# Engineering an antibody Fv against a universal stress protein

The target is a universal stress protein from Actinomycetota: MGYRNVIVGTDGSETAELAVRHAAHLALAFGARLTIVTAFAPQPAAPTDIAEVPEDLKWRITDSAAADERAESAQRIAKELGVKDVRRRTSSGDPAAAIIDVAEDTGGDLIVVGSKGMASPSRFVLGSVPNKVSHHTPCDVMIVHTAS

The starting Fv, with heavy (HC) and light (LC) chains each numbered sequentially: VH: DVQLQESGPSLVKPSQTLSLTCSVTGDSSRPKKWSWIRKFPGNRLEYMGYVSRFGLAYYNPSLKSRISITRDTSKNQYYLDLNSVTTEDTATYYCANDRRGYWGQGTLVTVSA VL: DIVLTQSPATLSVTPGNSVSLSCRASQSVGENLHWYQQKSHESPRLLIKYADTQLSGIPSRFSGSGSGTDFTLSINSVETEDFGMYFCQQSYYQYQTFGGGTKLEIK

Predicted structure:
Amino acid sequence: MGYRNVIVGTDGSETAELAVRHAAHLALAFGARLTIVTAFAPQPAAPTDIAEVPEDLKWRITDSAAADERAESAQRIAKELGVKDVRRRTSSGDPAAAIIDVAEDTGGDLIVVGSKGMASPSRFVLGSVPNKVSHHTPCDVMIVHTAS
Amino acid sequence: DVQLQESGPSLVKPSQTLSLTCSVTGDSSRPKKWSWIRKFPGNRLEYMGYVSRFGLAYYNPSLKSRISITRDTSKNQYYLDLNSVTTEDTATYYCANDRRGYWGQGTLVTVSA
Amino acid sequence: DIVLTQSPATLSVTPGNSVSLSCRASQSVGENLHWYQQKSHESPRLLIKYADTQLSGIPSRFSGSGSGTDFTLSINSVETEDFGMYFCQQSYYQYQTFGGGTKLEIK
């Protein structure tokens, strides 16, 4: 059967962009929604962590602006490829948890992630995100080969 | 169908630890994100914290180090401990997977001498 | 902290009329804004997630819109069963927050 809501994680890297392009092509082929997920550094758990940062710079410790920019860039790529329904979900926290949570929350039926570290057939170690996603996913997973 | 049931004492004395259990049935045993949320008198909701699907807990800073959220995945149970309670902790306590729309019925906990 | 300011605090309406409830965030939360209904003696009920996505089983008269800092929950042709409290919630940050609520009551 076809997919209806394709979820893709991106950190803005060139290898993540390959995953976004693959996910966009799949979404286009199935007439599916593409949901782009990014994560940024967790907010400090205690006020003392925040108190060490000057007030005018506190927004930078969350790095949320960079994550939004990465998601916007990925959205532009998907729209240029012709995907009609592209959504962005940026939030703080662990990237793999964010991807899986969005898939569960939105009824995602395919998760697409890049495979940092899969450069040789003799020895492969999945990056942290694809490893966590493949072990905890509620749906199908595609790991896009992103090594040279 | 997914059902959540909070259990624990309905009355706790000041300075004691409030301990609640959330039992989840009708859902897969795959670990998921589960939250504790409380409603104070006067209809104010406070997000207390959650345990992630990876077992990491994240807490509302206003609760500082008084709160602990843990789990037993073999029982599909999730636990809330709130230390050193005061009368200001009187509230209805909910466990939830709030993004999936699953909420327990809530349990009223009164903190009183 | 992300403060969610809901307005009005109380909204009186005659059944059959339409209303809009506002939620404003002190900082952008993207589309990570969710709407709940809570009637007396009941648990919160998720109506809209991610600003505009209605949950299965929620009447079509409920709809959501907005992004960034300004969000709206619309109820077309309010029914008597719709009276109660409405809350918005942001999940953009792990430290999530709720708005103070809007009470929808019969005029």

All structures and binding effects described here are computed predictions, not experimental measurements.

## 1. LC D52T, S91T, Y92R and Y93E

These four swaps leave predicted affinity about the same, so the starting design remains the parent. In CDR-L3, LC Arg92 replaces tyrosine's hydrogen bond to target Asp68 with a salt bridge and keeps the backbone pairing with target Ser92. Losses may offset this: packing against target Ser64 and Gln43 disappears, as does the salt bridge from LC Asp52 to target Arg87.

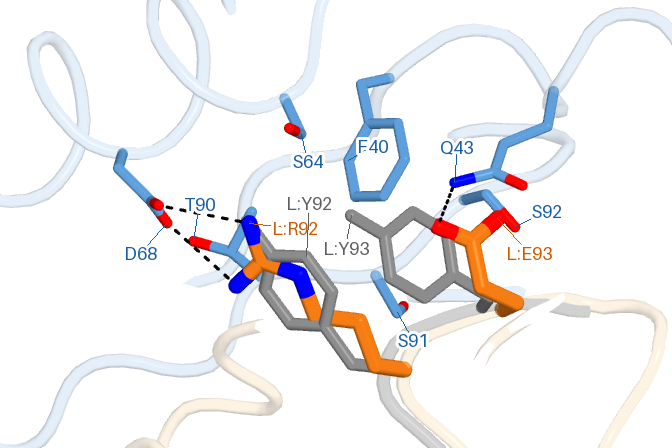
LC Y92R and Y93E near target Phe40, Asp68 and Ser92, with old side chains gray, new ones orange and target residues blue. Each close-up shows one of several predicted models, with close polar atoms joined by dashes; some don't hold up in repeat predictions, and the text doesn't count them.

## 2. HC R99K and LC D52W

This pair is predicted to impair binding and is dropped. In CDR-H3, HC Arg99 rests against target Asp105, which lysine hardly reaches. In CDR-L2, tryptophan gives up the salt bridge to target Arg87 and gains little contact for its bulk. Either swap could be responsible.

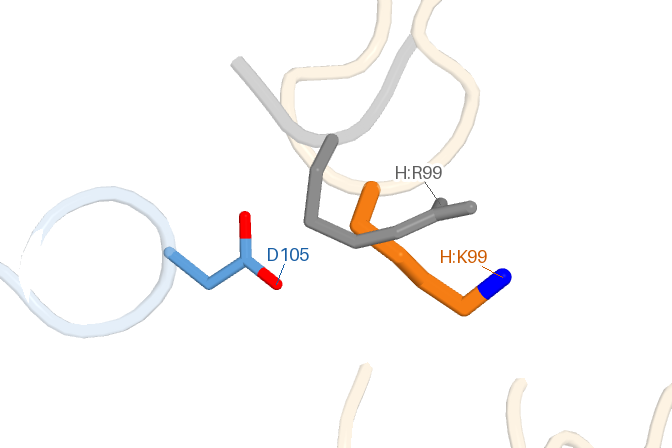
HC R99K beside target Asp105.

## 3. LC T53E

Predicted affinity is higher with LC T53E, and this mutant becomes the parent. The CDR-L2 threonine has no lasting contact, whereas glutamate forms salt bridges with target Arg33, Arg87 and Arg89. These strand residues make a positive patch, so charge complementarity is the likely explanation.

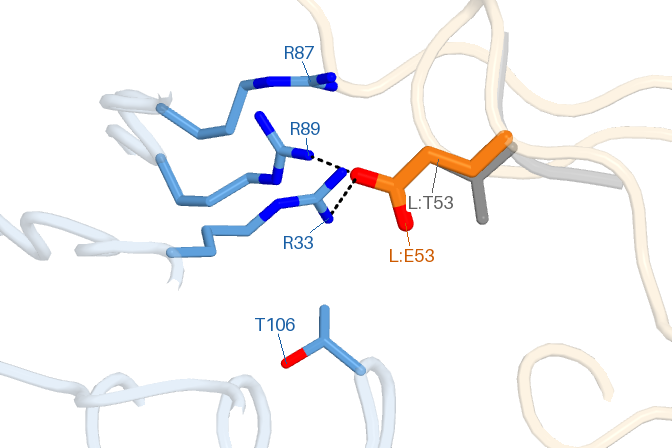
LC T53E with target Arg33, Arg87 and Arg89.

## 4. LC G30H, Y92N, Q94K and Q96R

Together these swaps are expected to enhance affinity, and all are carried forward. Unlike glycine, LC His30 in CDR-L1 reaches the target, hydrogen-bonding to Ser64 and lying against Asp68 and Thr90. LC Asn92 hydrogen-bonds to target Ser64 and Thr90, where tyrosine packs. LC Lys94 and Arg96 add salt bridges to Asp101 and Asp105, respectively, on an acidic target helix.

The Fv also shifts, bringing HC Lys33 to both aspartates while HC Arg53 loses target Asp101. Better charge matching probably helps, but no single swap can be credited.

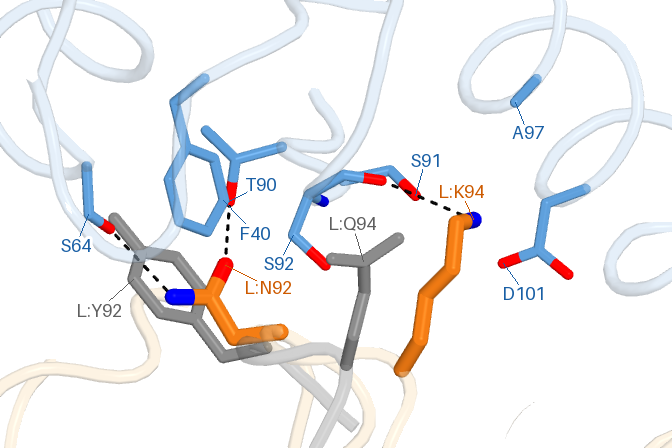
LC Y92N and Q94K with target Ser64, Thr90, Ser92 and Asp101.

## 5. HC F54S and L56W

The two CDR-H2 swaps are predicted to improve binding and join the parent. HC Phe54 covers target Ala96, Ala97, Ile100 and His136, while serine keeps only His136. Neither residue at HC position 56 makes a steady contact in this comparison. The contacts do not explain the gain.

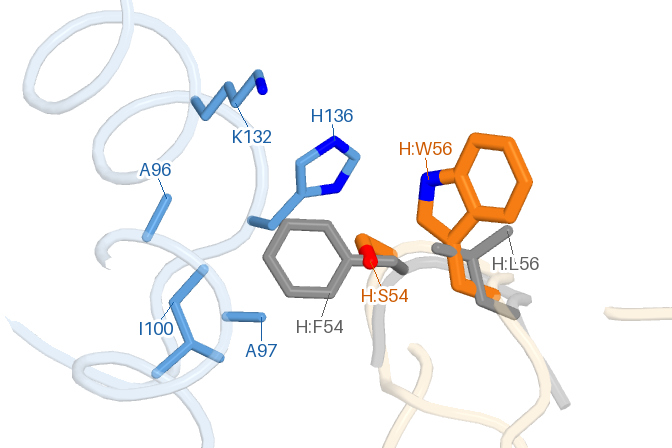
HC F54S and L56W near target Ala97, Ile100 and His136.

## 6. HC S52R and R99L

This combination is predicted to be advantageous and becomes the parent. Where serine makes no stable contact, HC Arg52 in CDR-H2 bridges target Asp101 and Glu104, lies against Ile100 and hydrogen-bonds to the His136 backbone. It largely takes over from HC Arg53, while also engaging target Asp101. HC Leu99 preserves the packing against target Asp105. The new arginine seems the likelier contributor, though it is not tested alone.

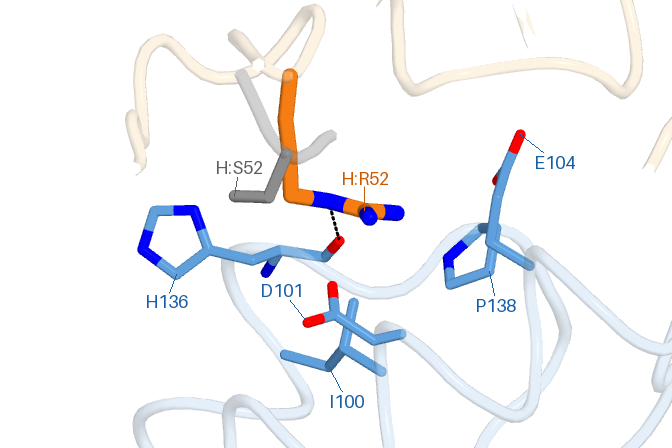
HC S52R with target Ile100, Asp101, Glu104 and His136, the old binder overlaid on the new pose.

## 7. HC P31I, K32S, K33M and R52Y

Predicted affinity hardly moves with these swaps, and the parent stays. HC Met33 in CDR-H1 and HC Tyr52 give up salt bridges to the acidic helix but still pack against it. The tyrosine hydrogen-bonds to target Asp101, and HC Ser32 to the backbone of target His136. Such neutral contacts may compensate for the lost charges.

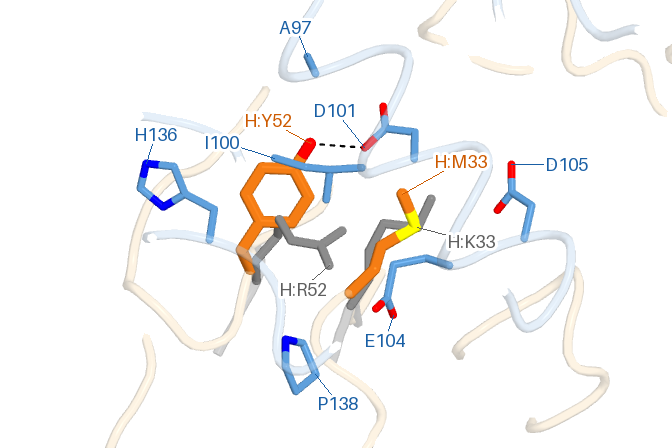
HC R52Y and K33M with target Asp101, Glu104, Asp105 and His136.

## 8. HC Y50F and LC S91T

The pair is predicted to be tolerated, without a gain, and is not kept. Removing the hydroxyl of HC Tyr50 in CDR-H2 removes its hydrogen bond to target Asp101, suggesting that this bond is dispensable. LC position 91 makes little or no contact either way.

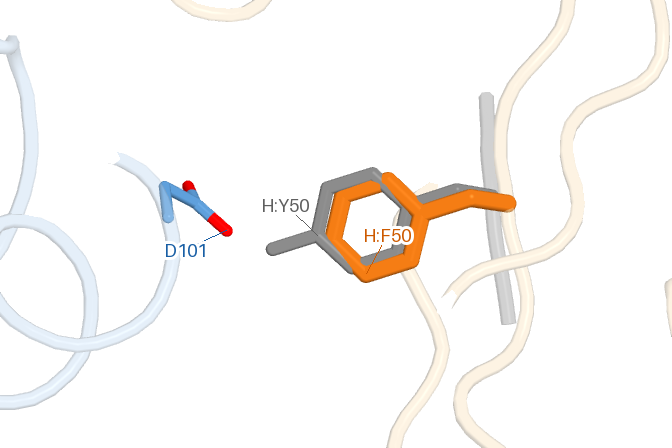
HC Y50F beside target Asp101.

## 9. LC Y50L

LC Y50L is expected to reduce affinity, so tyrosine stays. Its ring in CDR-L2 lies against both Arg89 and Thr106 of the target, while leucine reaches only Arg89. The larger, flat side chain probably spans the gap between strand and helix better.

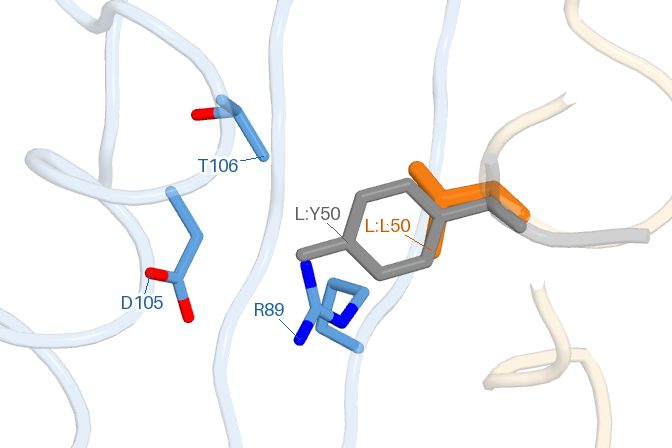
LC Y50L with target Arg89, Asp105 and Thr106.

## 10. HC L99M and LC N92D

Predicted affinity is much lower for this mutant, which is discarded. HC Met99 meets target Asp105 much as leucine does. LC Asp92 keeps the backbone pairing but loses asparagine's hydrogen bonds to target Ser64 and Thr90. Its carboxylate cannot donate such bonds and may be repelled by nearby target Asp68, making it the likelier cause, although the swaps are not separated.

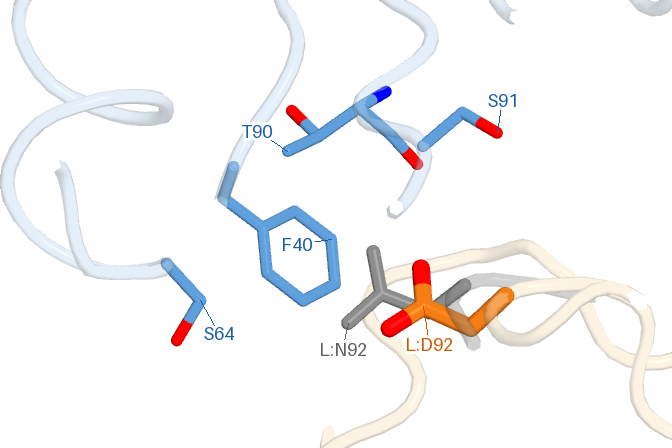
LC N92D with target Phe40, Ser64 and Thr90.

## 11. LC S91T

On its own, LC S91T is predicted to be neutral, and the parent is unchanged. Serine and threonine both merely graze target Thr90, so the added methyl group in CDR-L3 appears to have little to engage.

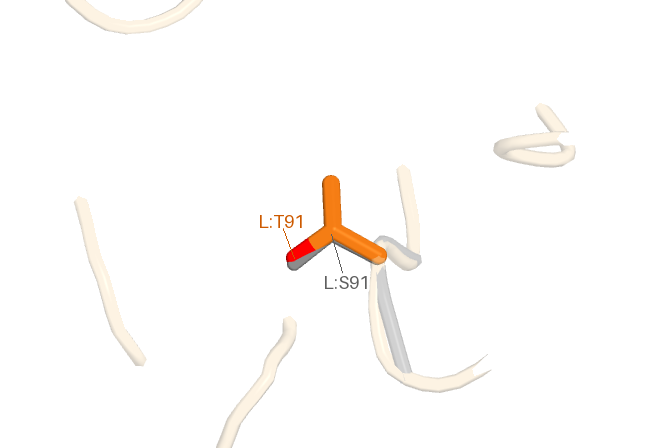
LC S91T, with no target residue near enough to draw.

## 12. HC Y50H and LC R96Y

These swaps are expected to leave affinity about level and are not adopted. HC His50 loses the hydrogen bond to target Asp101. LC Tyr96 exchanges a salt bridge with target Asp105 for a hydrogen bond and packing, suggesting that a neutral partner can also serve this aspartate.

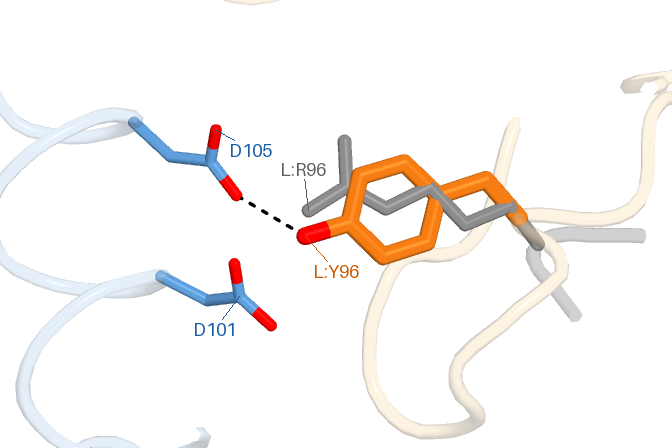
LC R96Y with target Asp101 and Asp105.

## 13. HC Y50K and LC N32S

Predicted affinity is similar with this pair, so the parent stands. HC Lys50 gains salt bridges to target Asp101 and Glu104, but HC Lys33 loses its own to Asp101, and LC Ser32 lacks asparagine's hydrogen bond to target Thr90. The added charge may simply compete for carboxylates that already have partners.

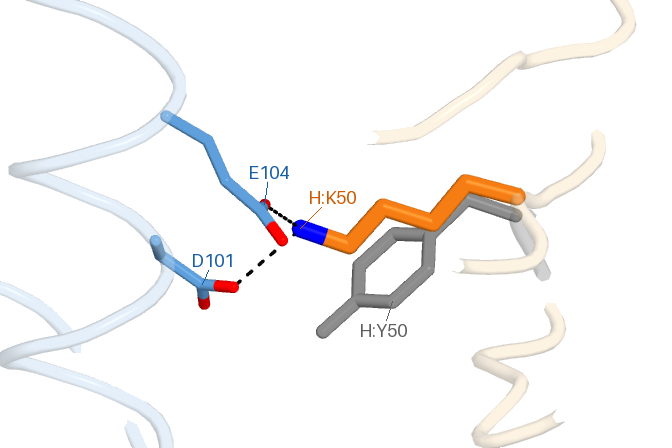
HC Y50K with target Asp101 and Glu104.

## 14. HC P31I

This CDR-H1 swap is predicted to make little difference and is left out. Proline only brushes target Glu104, and isoleucine finds no steady partner, consistent with a position at the edge of the interface.

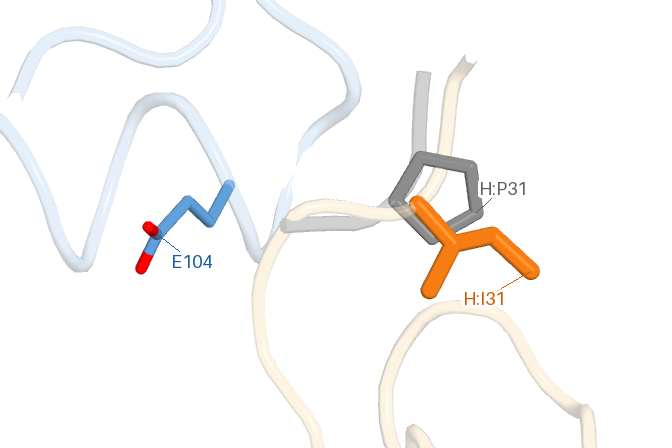
HC P31I near target Glu104.

## 15. HC R52K and LC R96N

The double swap is predicted to be damaging, and both arginines stay. HC Lys52 retains target Ile100 and Asp101 but loses Glu104 and the His136 backbone, plausibly because it lacks arginine's broad, forked end. LC Asn96 loses target Asp105, which both arginine and tyrosine reach. Reach may therefore matter alongside charge, though the cost cannot be divided between the swaps.

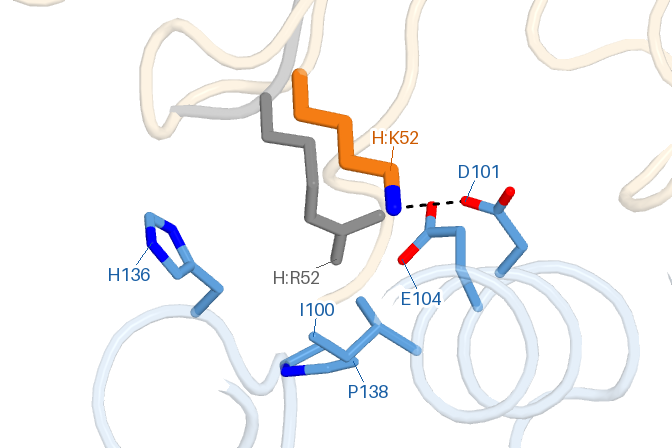
HC R52K with target Ile100, Asp101, Glu104 and His136.

## 16. HC S54D with LC E31Y, K49D and Y93G

This mutant is expected to reduce affinity sharply and is set aside. HC Asp54 loses the hydrogen bond to target His136, and LC Tyr31 the salt bridge to target Arg89. In the framework, LC Asp49 no longer bonds to the backbone of target Asp105, while LC Gly93 forfeits packing against target Phe40 and Pro42. The losses probably accumulate, and the new carboxylates may also repel the acidic helix.

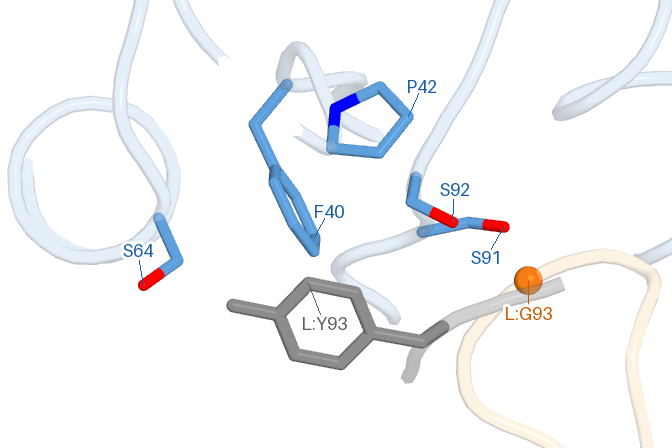
LC Y93G with target Phe40, Pro42 and Ser92.

## 17. HC P31D, N97S and L99P with LC Y50H

These swaps are predicted to impair binding severely, and the parent is retained. In the parent, HC Asn97 hydrogen-bonds to target Glu104, HC Leu99 meets target Asp105, and LC Tyr50 spans target Arg89 and Thr106. The mutant cannot be placed reliably on the target, so no new contacts explain the result. Distortion of CDR-H3 by proline is one possibility.

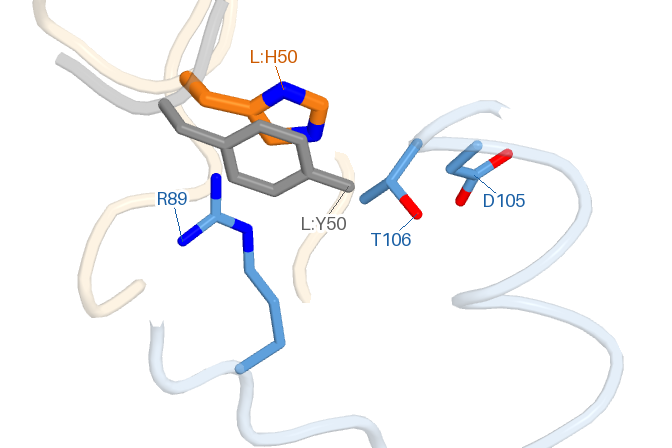
LC Y50H with target Arg89, Asp105 and Thr106.

## The final design

Mutant 6 is the best overall, with far higher predicted affinity than the starting Fv. It carries HC S52R, F54S, L56W and R99L, and LC G30H, T53E, Y92N, Q94K and Q96R.

Its sequence is: VH: DVQLQESGPSLVKPSQTLSLTCSVTGDSSRPKKWSWIRKFPGNRLEYMGYVRRSGWAYYNPSLKSRISITRDTSKNQYYLDLNSVTTEDTATYYCANDLRGYWGQGTLVTVSA VL: DIVLTQSPATLSVTPGNSVSLSCRASQSVHENLHWYQQKSHESPRLLIKYADEQLSGIPSRFSGSGSGTDFTLSINSVETEDFGMYFCQQSNYKYRTFGGGTKLEIK

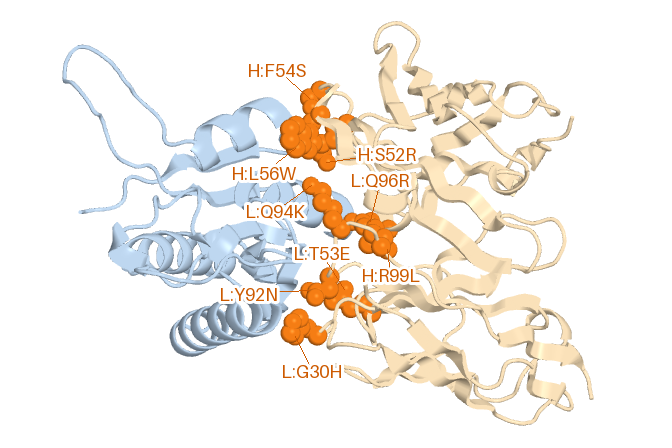
The final complex, with the target pale blue, the binder pale orange and side chains that differ from the start as orange spheres.

## What this target wants from a binder

The predictions favor matching two oppositely charged patches. Target Arg33, Arg87 and Arg89 suit carboxylates: LC Glu53, the only gain traced to a single swap, reaches all three, with LC Glu31 alongside. Target Asp101, Glu104 and Asp105 suit long hydrogen-bond donors, here HC Lys33 and Arg52 and LC Lys94 and Arg96. Large neutral replacements that keep contact appear tolerated.

Beyond charge, the models favor tyrosine at LC position 50 against target Arg89 and Thr106, and probably at LC position 93 against target Phe40 and Pro42. LC His30 and Asn92 supply hydrogen bonds around target Ser64 and Thr90, while the CDR-L3 backbone pairs with target Ser92.

The predictions argue against leucine at LC position 50. From combined swaps only, they also disfavor aspartate at LC positions 49 and 92 or HC position 54, shortening the arginines that face the helix, and proline at HC position 99. The swaps tried at LC position 91 and HC positions 31 and 50 offer no predicted gain.